A lone arginine sits among aromatic rings on one face of our target, the allosteric (dimerisation) domain of a Gordonia 2-isopropylmalate synthase LeuA protein. Facing it is our binder, a 115-residue nanobody. Every structure and effect on binding here is a computer prediction, plausible perhaps, but never measured.

Target: MDWNGFTSTYAPEGSIRLGSWTIEPAARDQIDCRATLSIDDRTMSLHAKASGPISAMTSMLYDIGAPIQILSLHQRTSGDQVITFLLCENDDRQCWAAGFGASSDEASVNALIAGANRLLPTARL

Starting binder: QLQLVESGGGLVQAGGSMRLSCAASRNVGIIEMGWHRQAPGKQRELVAKISGSTTTYADSVKGRFTISRDNTKNTVYLQMNSLKVEDTAVYYCAAFVFLEFKDYWGQGTQVTVSS

This is the structural model for those sequences.
């Protein structure tokens, strides 16, 4: 498997796309996370309070009908990029997904979106 | 089993150039390849690595060394220019295999830079 085969399989573009997202501190060791998510041609602004960015994004994905659980996480750096690998689960279906970013949080959020795109066909959203 | 075989090392004068090669026995699941080196009495250190088109270099080699990869031959190269005595080390090829989440290592090749 070459790089293009890896990225097209485990970090696919799909129906769910991340637009902007911002993180601000909140009370009680939480964060306020705001993001724009698109499903095909529909764009939504979402908000979640959570203990961290991954929890916030799983909450947002749940709200749009794409519930994902994370069973395993692995990260490594490559240059100025971080790669996050997630073992994602929805019901009885599991898949690995990968995401890239300048930070650990960005790479992890992108991996989670890739996992949702691999596990959940557009018709279920 | 993934096997990595380094070649191209040897003796070179300071200011000279050398090209290292590393052939992988298979390309299945290799998403990153690179070079590390270990000088006598020192810890092994990253020299360069490549993932897709993204390259990373140690500060001590930037502008002098170039990493490249030929996926059709499952081979990674390290072009070393303007060599210094401080570059003397055993150079190890490494490959990271996705889903094993494991780095594989070659046996190493000696590079000796003389003044």
């Amino acid at each position: 498997m070459d790089w293009n085969g890896f990225t097209s399989t485990y970090a696919p573009e799909g129906s769910i796309r991340l637009g902007s997202w911002t993180i601000e501190p909140a009370a009680r060791d939480q964060i306020d996370c705001r993001a724009t998510l698109s499903i095909d041609d529909r764009t939504m602004s979402l908000h979640a309070k959570a203990s961290g960015p991954i929890s916030a994004m799983t909450s947002m994905l749940y709200d749009i009908g794409a519930p994902i659980q994370i069973l395993s996480l692995h990260q490594r750096t490559s240059g100025d990029q971080v790669i996050t690998f997630l073992l994602c689960e929805n019901d009885d279906r599991q898949c690995w997904a990968a995401g890239f970013g300048a930070s650990s949080d960005e790479a992890s959020v992108n991996a989670l979106i890739a996992g949702a795109n691999r596990l959940l066909p557009t018709a279920r959203l | 089993q993934l096997q990595l075989v380094e070649s191209g090392g040897g003796l070179v004068q300071a200011g000279g150039s050398m090209r290292l090669s590393c052939a992988a026995s298979r390309n299945v699941g290799i998403i990153e390849m690179g070079w590390h080196r270990q000088a006598p009495g020192k810890q092994r250190e990253l020299v360069a690595k490549i993932s897709g088109s993204t390259t990373t270099y140690a500060d001590s080699v930037k502008g002098r060394f170039t990493i490249s990869r030929d996926n059709t031959k499952n081979t990674v190269y390290l072009q070393m220019n303007s060599l210094k005595v401080e570059d003397t080390a055993v150079y190890y090829c490494a490959a990271f295999v996705f889903l094993e989440f494991k780095d594989y290592w070659g046996q190493g090749t000696q590079v000796t830079v003389s003044s």

Residues are numbered sequentially along each chain, not by an antibody scheme. Each trial mutates the best design so far, called the reference, and is compared with it. Mutated residues always belong to the binder, and the residues they touch to the target.

Problem: In CDR3, the binder's Phe96 rests against the target's Arg76 and Phe85. Does F96W make this a better binder?

Solution: No, it is predicted to be a far worse one, with no reliable bound arrangement. The double ring of tryptophan may be too bulky for this space.

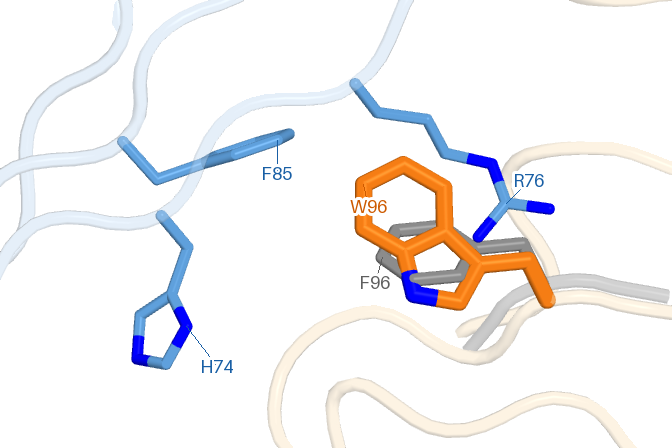
F96W beside target Arg76 and Phe85, with the old side chain gray, the new one orange and target residues blue. Dashes in these pictures mark polar contacts in a single prediction; a bond that most other predictions lack is treated as absent in the text.

Problem: Ile31 in CDR1 touches the target's Trp3, Phe6 and Phe85, while Phe96 meets Arg76 and Phe85. What happens to affinity with I31R+F96S?

Solution: Predicted affinity falls sharply, and the binder cannot be placed with confidence. A charge among aromatics and the loss of a ring could each hurt, but this trial cannot separate them.

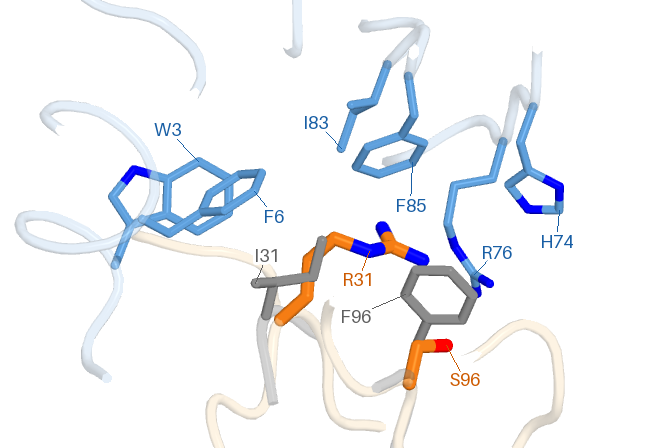
I31R+F96S overlaid on the reference pose, near target Trp3, Phe6, Arg76 and Phe85.

Problem: Suppose F96Y added a hydroxyl to the ring lying against the target's Arg76 and Phe85. What would happen to binding?

Solution: Little change is predicted, so Phe96 stays. Tyrosine keeps both contacts, suggesting that a six-membered aromatic ring is what fits.

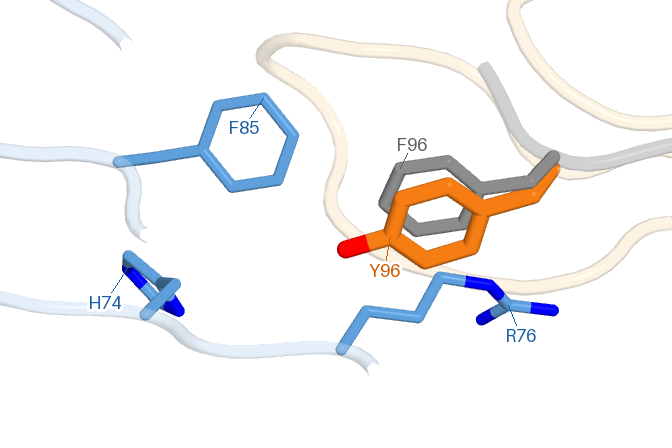
F96Y with target His74, Arg76 and Phe85.

Problem: Asp103 in CDR3 forms a salt bridge with the target's Arg76. Does D103I improve the binder?

Solution: No, modelled binding is much poorer, and the pose becomes uncertain. Isoleucine offers arginine neither a charge nor a hydrogen bond, which probably explains the drop.

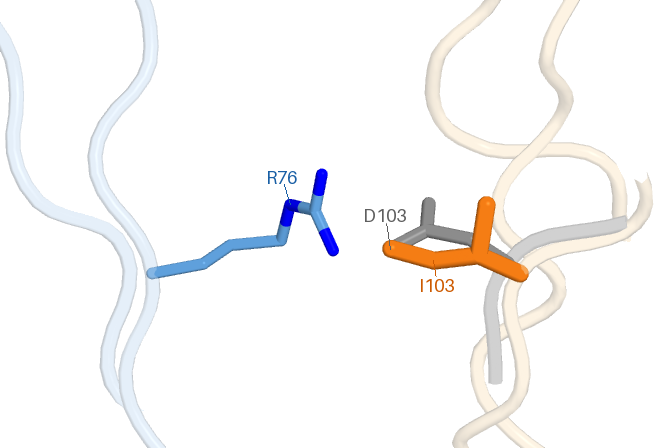
D103I overlaid on the reference pose, beside target Arg76.

Problem: How does affinity respond when F96E puts an acid in place of the ring touching the target's Arg76 and Phe85?

Solution: Computed affinity drops steeply. No trustworthy complex emerges. Glutamate could in principle pair with arginine, but apparently that cannot replace a flat, nonpolar surface.

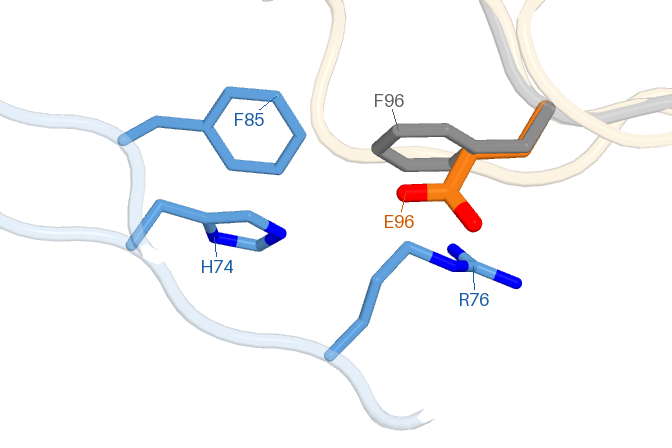
F96E overlaid on the reference pose, near target Arg76 and Phe85.

Problem: Thr56 in CDR2 leans on the target's loop residue Gly79 and hydrogen-bonds to its backbone. What would T56N do to binding?

Solution: Very little, by prediction, and Thr56 remains. Asparagine keeps the packing without the hydrogen bond, so that bond seems to contribute little.

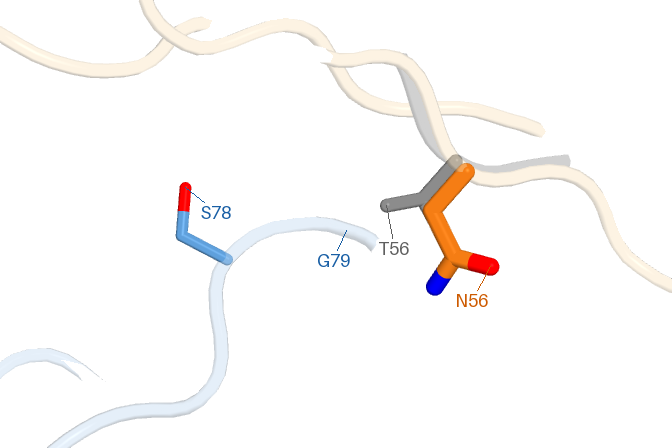
T56N with target Ser78 and Gly79.

Problem: Ser51 in CDR2 touches the target's Trp3 and hydrogen-bonds to Ser78. Does S51M make a better binder?

Solution: Yes, it is predicted to, and it joins the reference. Methionine gives up the hydrogen bond but packs against Trp3, Ser78 and Ile83. Its long, flexible side chain likely covers nonpolar surface that serine cannot reach.

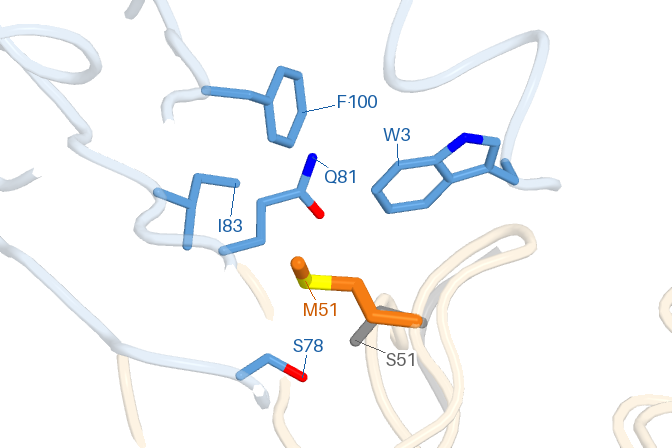
S51M among target Trp3, Ser78, Gln81 and Ile83.

Problem: Ile31 contacts the target's Trp3, Phe6 and Phe85, while Thr54 in CDR2 only grazes Ser78 and Gln81. What happens to affinity with I31T+T54L?

Solution: Predicted affinity falls. Leu54 settles against Gln81, but Thr31 retains only Phe6, and the binder's Lys49 now lies near the target's like-charged Arg76. Lost hydrophobic packing is a plausible cause, though neither mutation is tested alone.

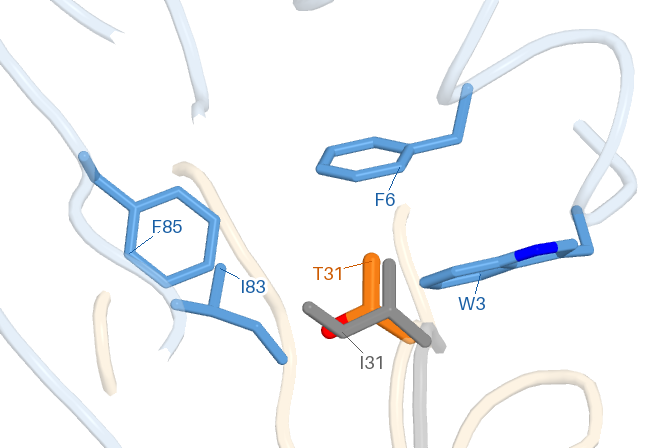
I31T with target Trp3, Phe6 and Phe85.

Problem: Suppose F96Y were introduced with Met51 in place, where Phe96 still meets the target's Arg76 and Phe85. How would binding change?

Solution: Hardly at all in the model, and the reference keeps phenylalanine. The same two contacts persist, so the hydroxyl again appears tolerated without adding anything.

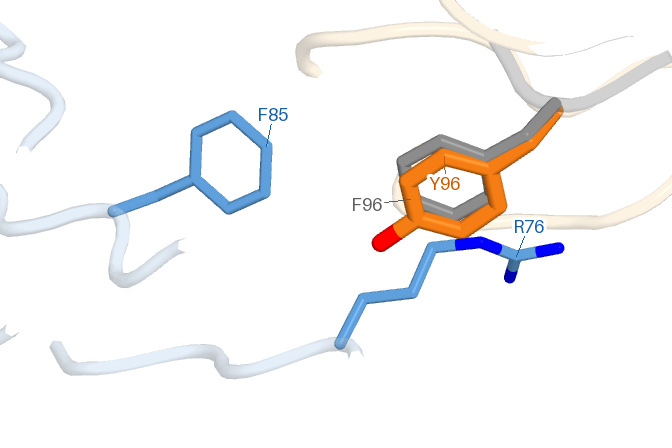
F96Y beside target Arg76 and Phe85.

Problem: Phe98 in CDR3 nestles among the target's helical Phe6 and Tyr10 and the strand residue Phe85. Is the binder better with F98P?

Solution: No, it is predicted to be far worse, without a dependable pose. Proline removes a ring that spans helix and strand, and it may also distort the loop.

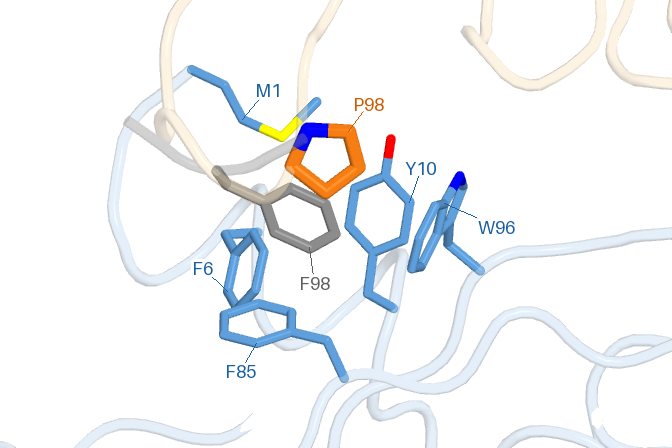
F98P with target Phe6, Tyr10, Phe85 and Trp96.

Problem: Gly52 in CDR2 scarcely reaches the target's Trp3, and Asp103 pairs with Arg76. What happens to affinity with G52L+D103Q?

Solution: Computed affinity falls a long way. Yet Leu52 packs against the target's Trp3, Phe6 and Phe100, the binder's Met51 gains Gln81, and Gln103 hydrogen-bonds to Arg76. Losing the salt bridge is a likely culprit given D103I, although replacing glycine could also strain CDR2.

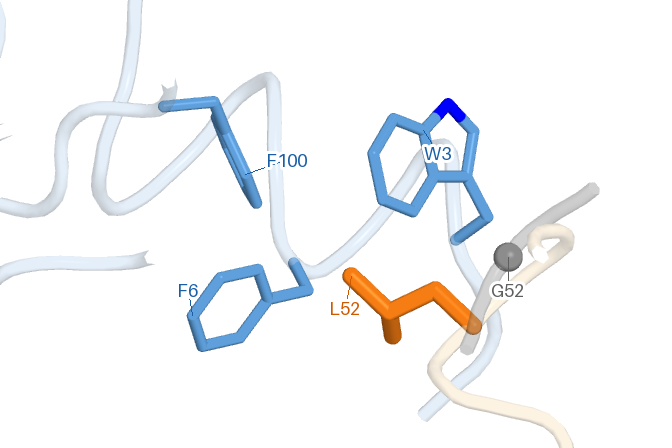
G52L with target Trp3, Phe6 and Phe100.

Problem: Suppose I31P+T54R replaced the isoleucine against the target's Trp3, Phe6 and Phe85, and the threonine skimming Ser78 and Gln81. What would happen to binding?

Solution: It would be expected to weaken. Arg54 gains a salt bridge to Asp80 and packs against Gln81, and the binder's Met51 reaches the target's Phe100, but Pro31 holds only Phe6. This echoes Thr31 and suggests that packing at position 31 matters, though both trials also change position 54.

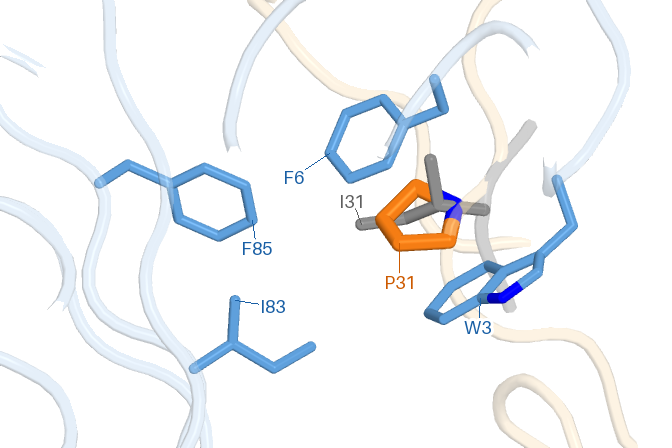
I31P with target Trp3, Phe6 and Phe85.

Problem: Gly29 in CDR1 makes only glancing contact with the target's Met1. Does G29L make this a better binder?

Solution: Yes, a far better one by prediction, and it is carried forward. Leucine lies against Met1 and Phe6, probably extending the hydrophobic interface where glycine has no side chain to offer.

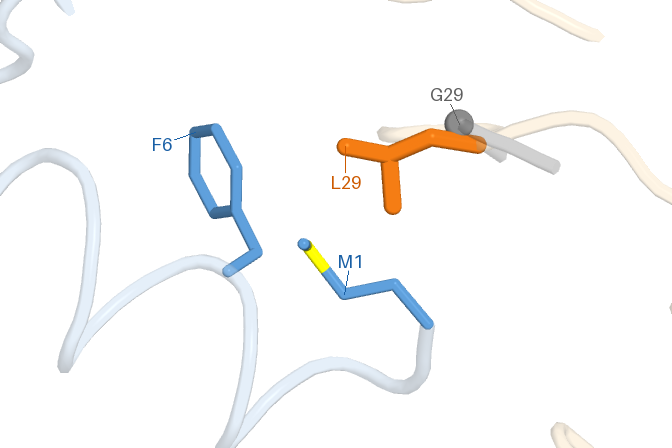
G29L with target Met1 and Phe6.

Problem: Lys49 in CDR2 hydrogen-bonds to the target's Thr77 backbone and rests on Ser78, while Leu99 in CDR3 contacts the target's Trp96. Where does affinity go with K49Q+L99P?

Solution: Predicted affinity rises, and both mutations enter the reference. Gln49 merely brushes Ser78 and Gly79, Pro99 hardly meets Trp96, and the binder's Thr54 gains a hydrogen bond to Gln81. These contacts do not readily explain the gain. Removing a positive charge near Arg76 or stiffening CDR3 might help, but neither is isolated.

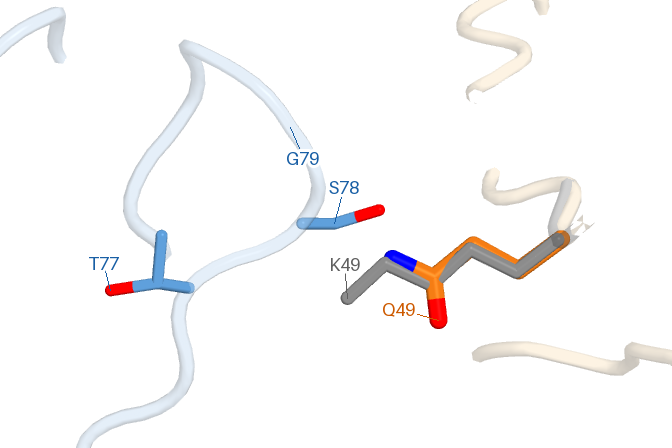
K49Q with target Thr77, Ser78 and Gly79.

Problem: Glu32 in CDR1 forms a salt bridge with the target's Arg76 and a hydrogen bond with Ser78. If E32N were introduced, what would binding do?

Solution: It is predicted to weaken. The shorter, neutral asparagine is almost out of reach of both partners, suggesting that glutamate's length and charge suit this spot.

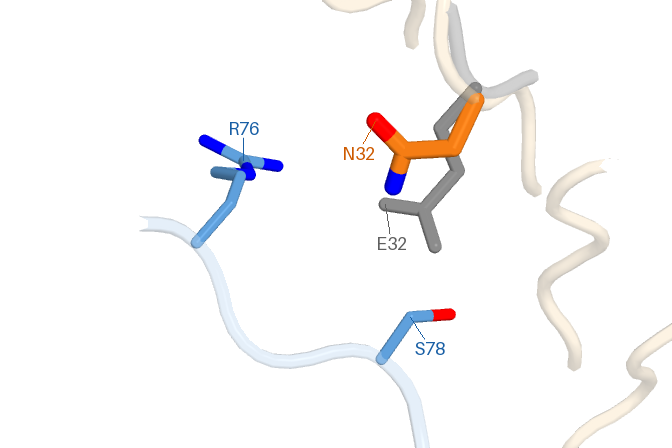
E32N with target Arg76 and Ser78.

Problem: In the current reference, Ile31 touches the target's Phe6 and Phe85. Does I31L improve the binder?

Solution: No, it is about the same in the model, so Ile31 stays. Leucine adds Trp3 to those contacts, but the binder's Leu29 loses Phe6 and its Met51 loses Ser78 and Gln81. The gains and losses may cancel.

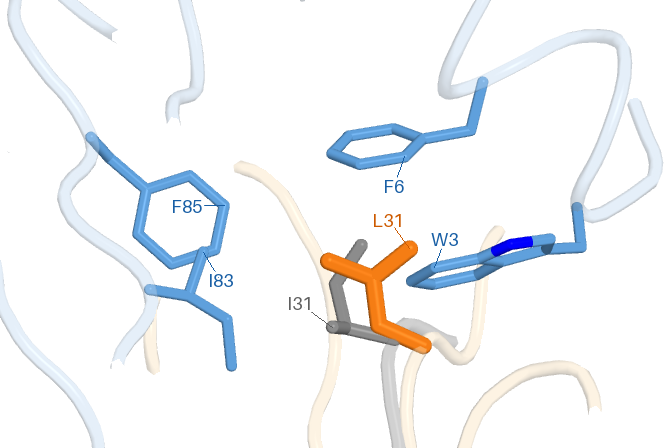
I31L with target Trp3, Phe6 and Phe85.

Problem: Thr56 still packs against the target's Gly79 and bonds to its backbone. What happens to affinity when T56N is made in this reference?

Solution: Predicted affinity holds steady, and threonine is kept. Asparagine again retains only the packing, supporting the idea that this hydrogen bond is dispensable.

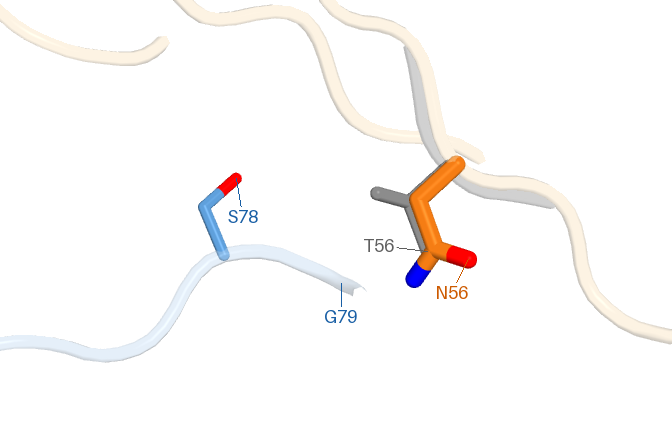
T56N beside target Ser78 and Gly79.

The best design overall carries G29L+K49Q+S51M+L99P. It ranks far above the start, and its interface is predicted with confidence.

Final binder: QLQLVESGGGLVQAGGSMRLSCAASRNVLIIEMGWHRQAPGKQRELVAQIMGSTTTYADSVKGRFTISRDNTKNTVYLQMNSLKVEDTAVYYCAAFVFPEFKDYWGQGTQVTVSS

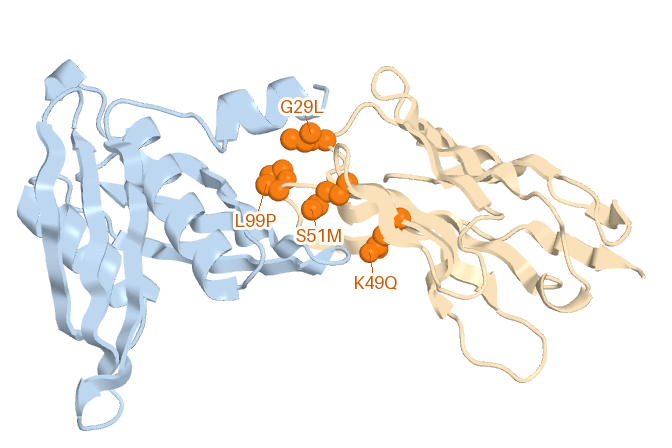
The final complex, with the target pale blue, the binder pale orange and side chains that differ from the start as orange spheres.

For this target, the predictions favor broad hydrophobic coverage with acids placed beside Arg76. The binder's Phe98 and Phe101 cover the aromatic patch around the target's Phe85, though Phe101 is never varied. Binder position 96 suits phenylalanine or tyrosine, and 31 suits isoleucine or leucine. Leu29 extends the coverage to the target's Met1 and Phe6, and Met51 to its Trp3 and Ile83. The binder's Glu32 and Asp103 supply the salt bridges to Arg76. Its Gln49 and Pro99 are favored as a pair, while position 56 accepts threonine or asparagine.

The predictions argue against neutralizing either acid, putting tryptophan or glutamate at binder position 96, or putting proline at 98. Less certainly, they disfavor polar residues or proline at 31. Extra contacts elsewhere do not rescue the variants that give up this central packing or a salt bridge to the target's Arg76.